User: The target is L-dopachrome isomerase from a Pseudomonadota bacterium: MPFLTVYTNATKINQKNFVEEISDLVAGELHKPVSYVVVNLQVSQAMAFGGETANRGALLEMKSIGFGDKNALAEALTKYVTDVTDVERSFVNIQFVDMKAADVALGGRTFG

The starting binder is a nanobody: EVQLVESGGGLVQAGGSLRLSCVASGIDFSRAALAWYRQPPGNERDWVATIIFDDTALADSVKGRFTVSRDNAKNTLYLQMNSLEPEDTATYYCWDITHEIWGQGTLVTVSS

A model of the two together, with the target as the first chain:
């Protein structure tokens, strides 16, 4: 069950396209049906990178019950963000969180 | 004590069909997120298909030819393979995403 939250101070994002396209990307990279992917995009964030506020950047929280190749997923997410925003690669930060099936629920039932 | 056992592999001519089975024990099968992978000779394991509840995803290389399904009453995951090609030759593994457990594999050889 992939959950992706994107925090960014980048501007001029087509938010609908962003959440739809990155959902397909996550589903493809994790080999899961897109119907189980949840994306939350948080724009207009107050952010600092290395203590400085002048840079455009992103913080991605990528949570899943199981991952494949995290390096491949990190590259795919970073490339997408830099392709569709003014964020540079060195300012795309990703946190991966391995979730236990028992700690994830949908429709009132856990997966574990 | 979680175990997955694949069966149904064998030698088949190009254009033929096979149905693989993966019988699970020691898990709550109705909540399991399950997948098929394959390892061609001398290559890494490649993703084939995923099923979570009733939702499926298939690798592009097998769309239209393979179907993934499950029978919760029999604790069995299926892979129906039609229109087989020599490139489908591999050891096929089932994988329980939730518990991160692999089966032992079943060999499929497709001859021309």
């Amino acid at each position: 069950m992939p959950f992706l939250t994107v925090y960014t101070n980048a501007t001029k994002i087509n938010q609908k396209n962003f959440v739809e396209e990155i959902s397909d990307l996550v589903a493809g990279e994790l080999h899961k049906p897109v119907s189980y992917v949840v994306v939350n995009l948080q724009v207009s964030q107050a952010m600092a990178f290395g203590g400085e506020t002048a840079n455009r950047g992103a913080l991605l929280e990528m949570k899943s019950i199981g991952f494949g190749d995290k390096n491949a997923l990190a590259e795919a997410l970073t490339k997408y963000v830099t392709d569709v925003t003014d964020v540079e690669r060195s300012f795309v930060n990703i946190q991966f969180v391995d979730m236990k099936a028992a700690d994830v629920a949908l429709g009132g039932r856990t997966f574990g | 004590e979680v175990q997955l056992v694949e069966s149904g592999g064998g030698l088949v001519q190009a254009g033929g069909s096979l149905r693989l089975s993966c019988v699970a024990s020691g898990i709550d099968f109705s909540r399991a997120a399950l997948a098929w992978y394959r390892q061609p000779p001398g290559n890494e394991r490649d993703w084939v298909a995923t099923i979570i509840f009733d939702d499926t995803a298939l690798a592009d290389s097998v769309k239209g030819r393979f179907t993934v399904s499950r029978d919760n009453a029999k604790n069995t995951l299926y892979l129906q393979m039609n229109s087989l090609e020599p490139e489908d030759t591999a050891t096929y593994y089932c994988w329980d995403i939730t518990h991160e457990i692999w089966g032992q594999g079943t060999l499929v050889t497709v001859s021309s």

Which site is involved?

Model: A patch made mostly of loops, including target residues His31, Lys32, Pro33, Tyr36, Ile65, Arg109 and Phe111, with Ala101 on a helix. All structures and outcomes here are computed rather than measured. Numbering runs sequentially along each chain, not by an antibody scheme.

User: Would Asp55→Ser in the binder's CDR2 and Thr98→Lys in CDR3 be a gain or a loss for binding?

Model: A predicted loss. The edits remove a negative charge and add a positive one, but neither the start nor this variant docks reliably, so contacts cannot explain it.

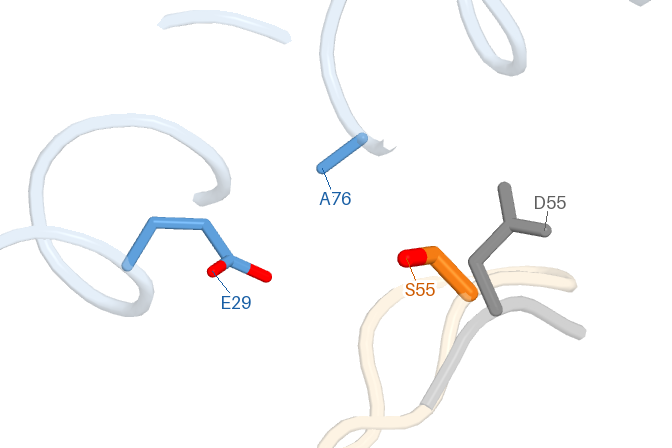
Asp55→Ser near target Glu29 and Ala76, with the old binder overlaid on the new pose, the old side chain gray, the new orange and the target blue. Throughout, dashed lines are the polar contacts of just the one model drawn; the text goes by what most predictions agree on, which may be fewer bonds.

User: Does Arg31→Asn in CDR1 with Ile97→Gly in CDR3 improve binding, or is it a liability?

Model: It's a predicted liability. A long cation and a hydrophobic side chain are lost, and the binder's placement remains uncertain.

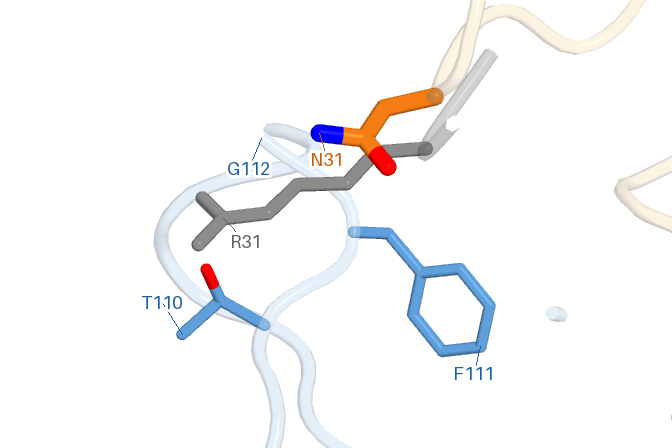
Arg31→Asn near target Thr110, Phe111 and Gly112.

User: Would Thr50→Ile, Phe53→Leu and Ala57→Arg, all in CDR2, make the binder better?

Model: Probably not; predicted binding looks unchanged. The loop loses a hydroxyl and a ring and gains a charge, still without a dependable pose.

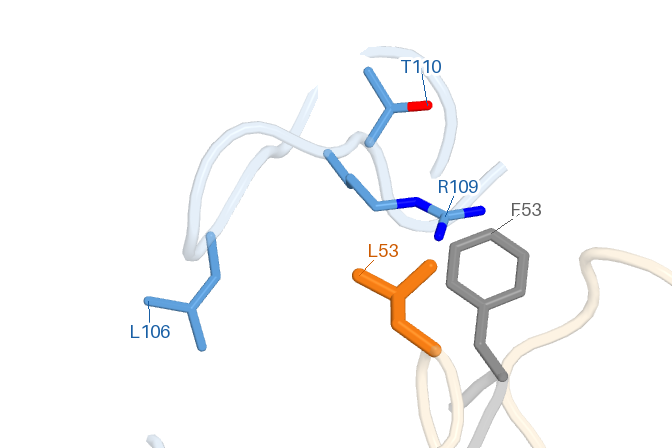
Phe53→Leu near target Leu106, Arg109 and Thr110, with the old binder overlaid on the new pose.

User: Suppose CDR2 carried Thr50→Gly, Ile52→Pro and Asp55→Gln. Would this be a poorer binder?

Model: Yes, a poorer one, as modelled. Glycine loosens a backbone and proline constrains it, but there is no trustworthy interface to interpret.

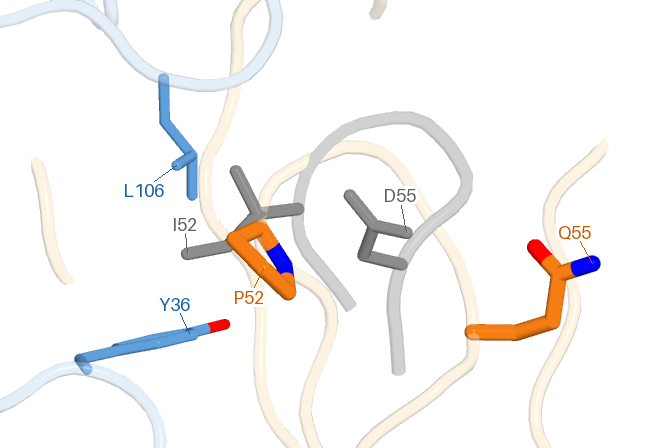
Ile52→Pro and Asp55→Gln near target Tyr36 and Leu106, with the old binder overlaid on the new pose.

User: Would Ile97→Ala, Thr98→Ser and Glu100→Gly be a gain or a loss?

Model: A computed loss. Trimming these CDR3 side chains leaves the docking unresolved, and the start remains the best design so far.

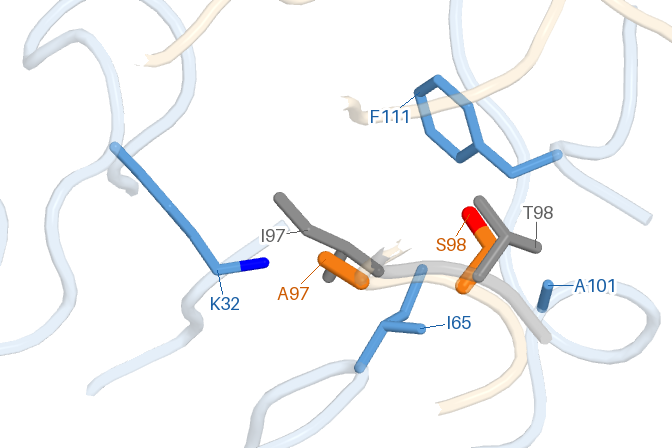
Thr98→Ser and Ile97→Ala near target Lys32, Ile65, Ala101 and Phe111.

User: Do Arg31→Met, Ala57→Val and Thr98→Asn improve binding, or are they a liability?

Model: They improve predicted binding greatly, and all are carried forward. A credible pose appears: Met31 lies against target Arg109 and Phe111, Val57 against target Lys32 and Pro33, and Asn98 against target Ala101. Methionine plausibly suits an aromatic neighbor while avoiding repulsion between arginines, though no edit can take sole credit.

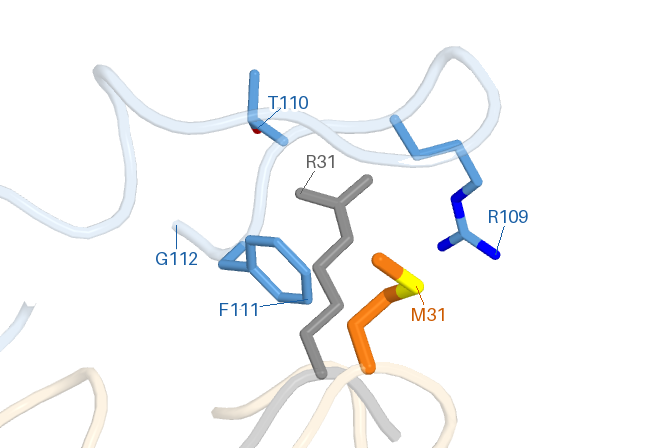
Arg31→Met near target Arg109 and Phe111.

User: Would Ser30→Asp in CDR1 with Val57→Ala make that design better?

Model: Probably not; the prediction is about level, so neither is kept. Serine and aspartate both merely graze target Arg109. Ala57 keeps target Pro33 but loses Lys32, suggesting that this valine contact is dispensable.

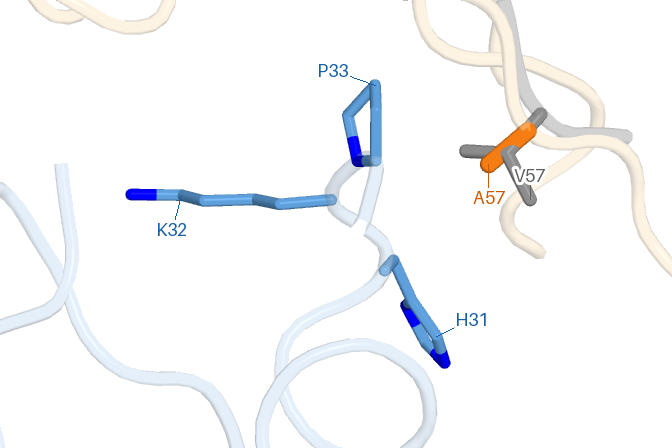
Val57→Ala near target His31, Lys32 and Pro33.

User: Suppose Phe53→Tyr and Val57→Ile were present. Would binding be poorer?

Model: Yes, it is predicted to be. Residue 53 still meets target Tyr36, and residue 57 target Lys32 and Pro33, but binder Asp55 loses its hydrogen bond to that tyrosine. The added bulk may nudge CDR2 out of place.

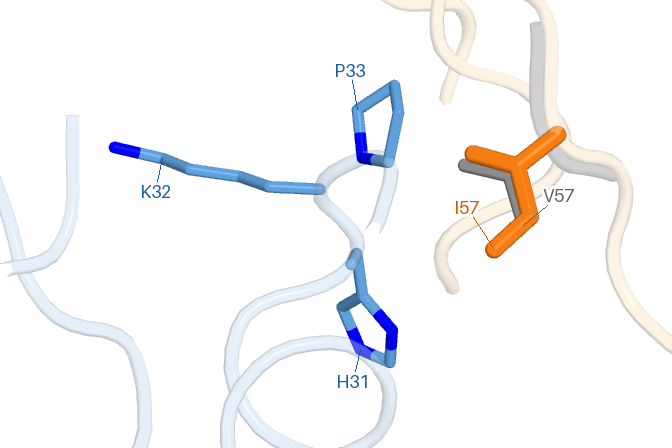
Val57→Ile near target His31, Lys32 and Pro33.

User: Would Asp28→Asn in CDR1, Val57→Ala, and His99→Asn in CDR3 be a gain or a loss?

Model: A predicted loss. Asp28 forms a salt bridge with target Arg109, which neutral asparagine only brushes, a likely contributor. Ala57 also has little hold on target Lys32 and Pro33, while residue 99 makes no lasting contact either way.

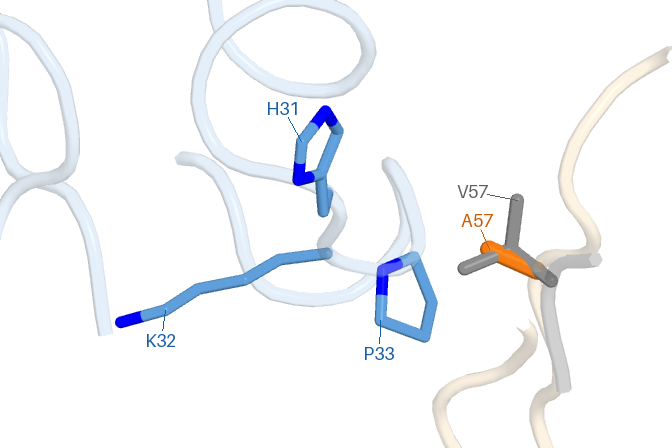
Val57→Ala beside target His31, Lys32 and Pro33.

User: Do Ser30→Asp and Ala33→Leu, both in CDR1, improve binding, or are they a liability?

Model: They improve modelled binding, and both are kept. Leu33 reaches target Phe111 where alanine has no stable contact, and binder Ile97 now meets target Ile65. Residue 30 still only skims target Arg109, so the added hydrophobic packing is the likelier cause.

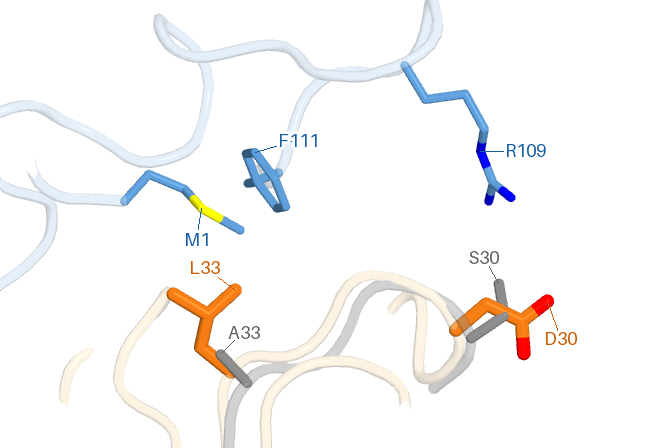
Ala33→Leu and Ser30→Asp near target Met1, Arg109 and Phe111.

User: Would Asp54→Glu in CDR2 and Glu100→Asp in CDR3 make the binder better?

Model: Probably, yes; the prediction improves, making this the best design so far. Both edits alter length while keeping charge. Neither position consistently touches the target before or after, so contacts don't explain the gain.

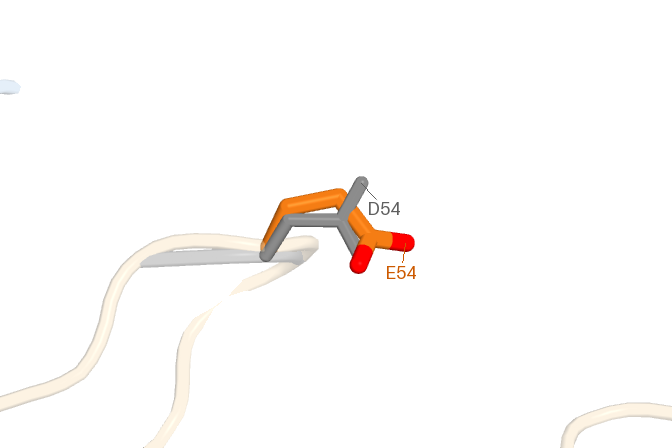
Asp54→Glu, with no target residue close enough to draw.

User: Suppose Asp55→Tyr and Asn98→Tyr were present. Would this be a poorer binder?

Model: Yes, a far poorer one is predicted. Asp55 sits against target Pro33 and hydrogen-bonds to target Tyr36, while Asn98 hydrogen-bonds to the backbone of target Phe111. With the tyrosines, reliable docking disappears, perhaps because large rings cannot fit where short polar groups do.

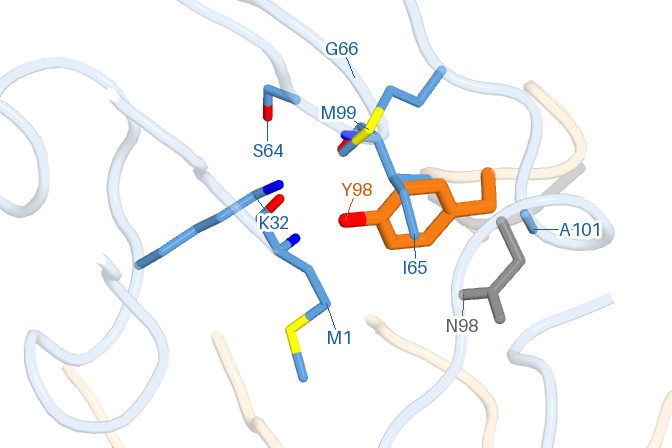
Asn98→Tyr near target Ile65, Gly66 and Ala101, with the variant overlaid on the earlier design's pose.

User: Would Leu33→Gly and Phe53→Ser be a gain or a loss?

Model: A computed loss. Both positions release target Phe111, and Ser53 hardly reaches target Tyr36. Elsewhere, binder Ile52 loses target Lys32, binder Ile97 loses target Ile65, and Asp55's hydrogen bond moves from target Tyr36 to Ser35. Small side chains seem unable to cover this aromatic surface.

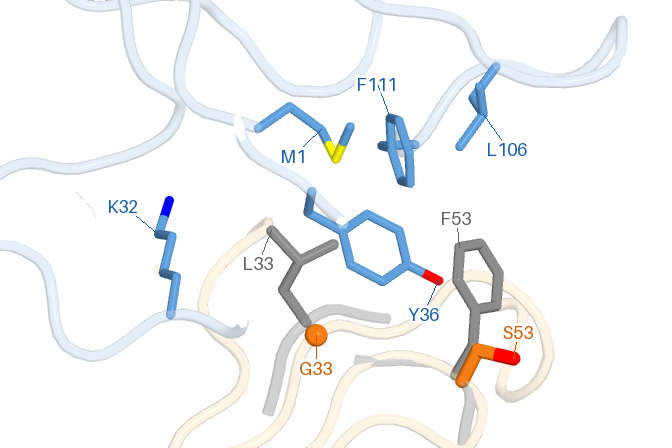
Phe53→Ser and Leu33→Gly near target Lys32, Tyr36 and Phe111.

User: Does Ile52→Leu with Phe53→Tyr and Asn98→Leu improve binding, or is it a liability?

Model: It's a large predicted liability. Leu52 keeps target Tyr36 but trades Lys32 and Pro33 for Met1. Binder Tyr53 and Leu33 lose target Phe111, and binder Ile97 loses target Ile65. Leu98 leaves target Ala101 for Ile65 and Phe111, but its side chain cannot hydrogen-bond. The new packing apparently fails to replace the old arrangement.

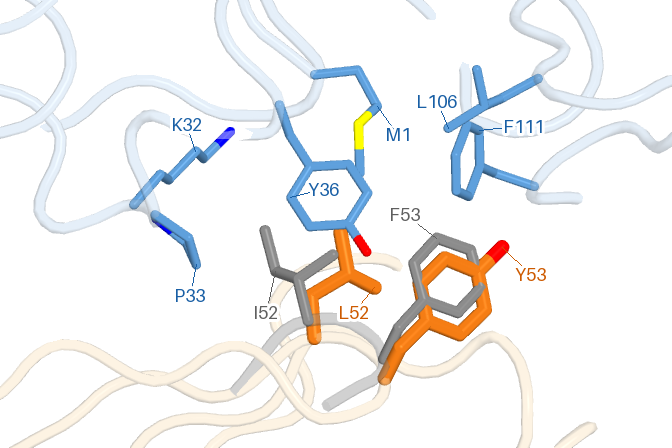
Ile52→Leu and Phe53→Tyr near target Met1, Pro33, Tyr36 and Phe111.

User: Would Asp55→Pro and Asn98→Pro make the binder better?

Model: Probably not; predicted binding looks far worse, and the pose becomes uncertain. Proline has no polar side chain to maintain the hydrogen bonds to target Tyr36 and Phe111, and it may distort both binder loops.

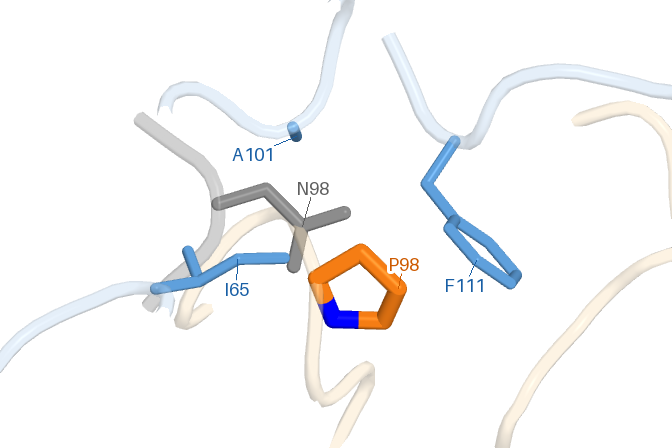
Asn98→Pro near target Ile65, Ala101 and Phe111.

User: Suppose Met31→Lys and Thr50→Asn were present. Would binding be poorer?

Model: Yes, much poorer as modelled, with no convincing placement. Lysine would put a positive charge where Met31 rests on target Arg109 and Phe111. Asparagine may also miss Thr50's hydrogen bond to the backbone of target His31. Either edit could be responsible.

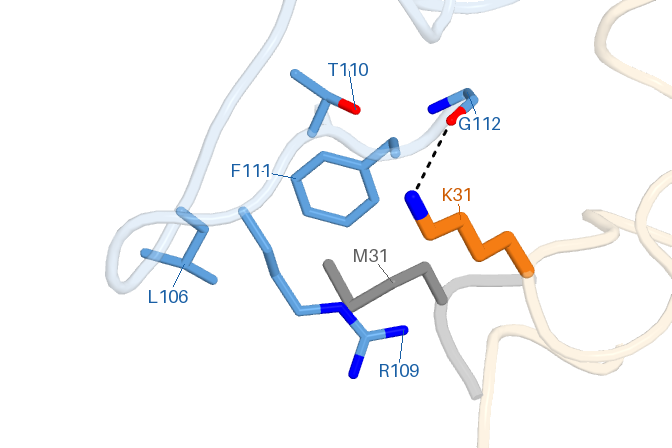
Met31→Lys near target Leu106, Arg109 and Phe111.

User: Would Asp28→Asn and Asn98→Val be a gain or a loss?

Model: A large predicted loss. The salt bridge to target Arg109 goes, and Val98 keeps target Ala101 but lacks the hydrogen bond to target Phe111. Binder Ile52 shifts from target Lys32 to Met1, and binder Ile97 leaves target Ile65. The polar links may help align the surrounding packing.

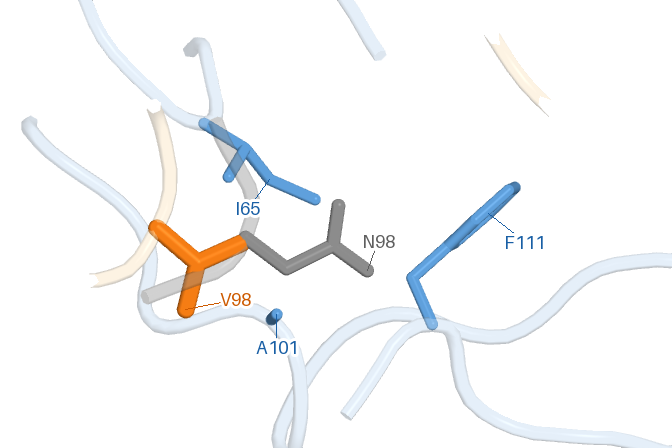
Asn98→Val near target Ile65, Ala101 and Phe111.

User: Which design is best overall?

Model: The one carrying Ser30→Asp, Arg31→Met, Ala33→Leu, Asp54→Glu, Ala57→Val, Thr98→Asn and Glu100→Asp. It has a confidently modelled interface and is predicted to bind far better than the start: EVQLVESGGGLVQAGGSLRLSCVASGIDFDMALLAWYRQPPGNERDWVATIIFEDTVLADSVKGRFTVSRDNAKNTLYLQMNSLEPEDTATYYCWDINHDIWGQGTLVTVSS

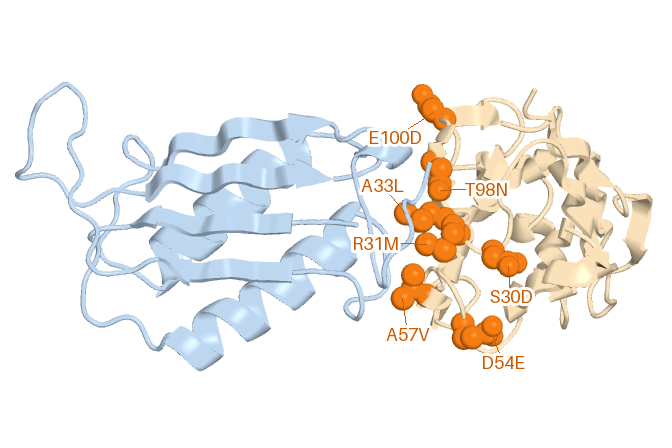
The final complex, with the target pale blue, the binder pale orange and side chains that differ from the start as orange spheres.

User: What does this target want from a binder?

Model: The predictions favor hydrophobic cover for its rings: binder Met31, Leu33 and Phe53 around target Phe111, and binder Ile52 and Phe53 against target Tyr36. Binder Ile97 adds packing with target Ile65, framework Trp47 with target His31, and Val57 with target Pro33, though alanine seems tolerable at 57.

They also favor short polar side chains as anchors: Asp28 for target Arg109, Asp55 for target Tyr36, and Thr50 and Asn98 for the backbone at target His31 and Phe111, respectively.

They disfavor a positive charge at binder position 31, neutralizing 28, shrinking 33 and 53, tyrosine at 53, and replacing the hydrogen-bonding residues at 55 and 98 with bulky, nonpolar or rigid ones. Every variant combines edits, so these individual preferences remain inferences.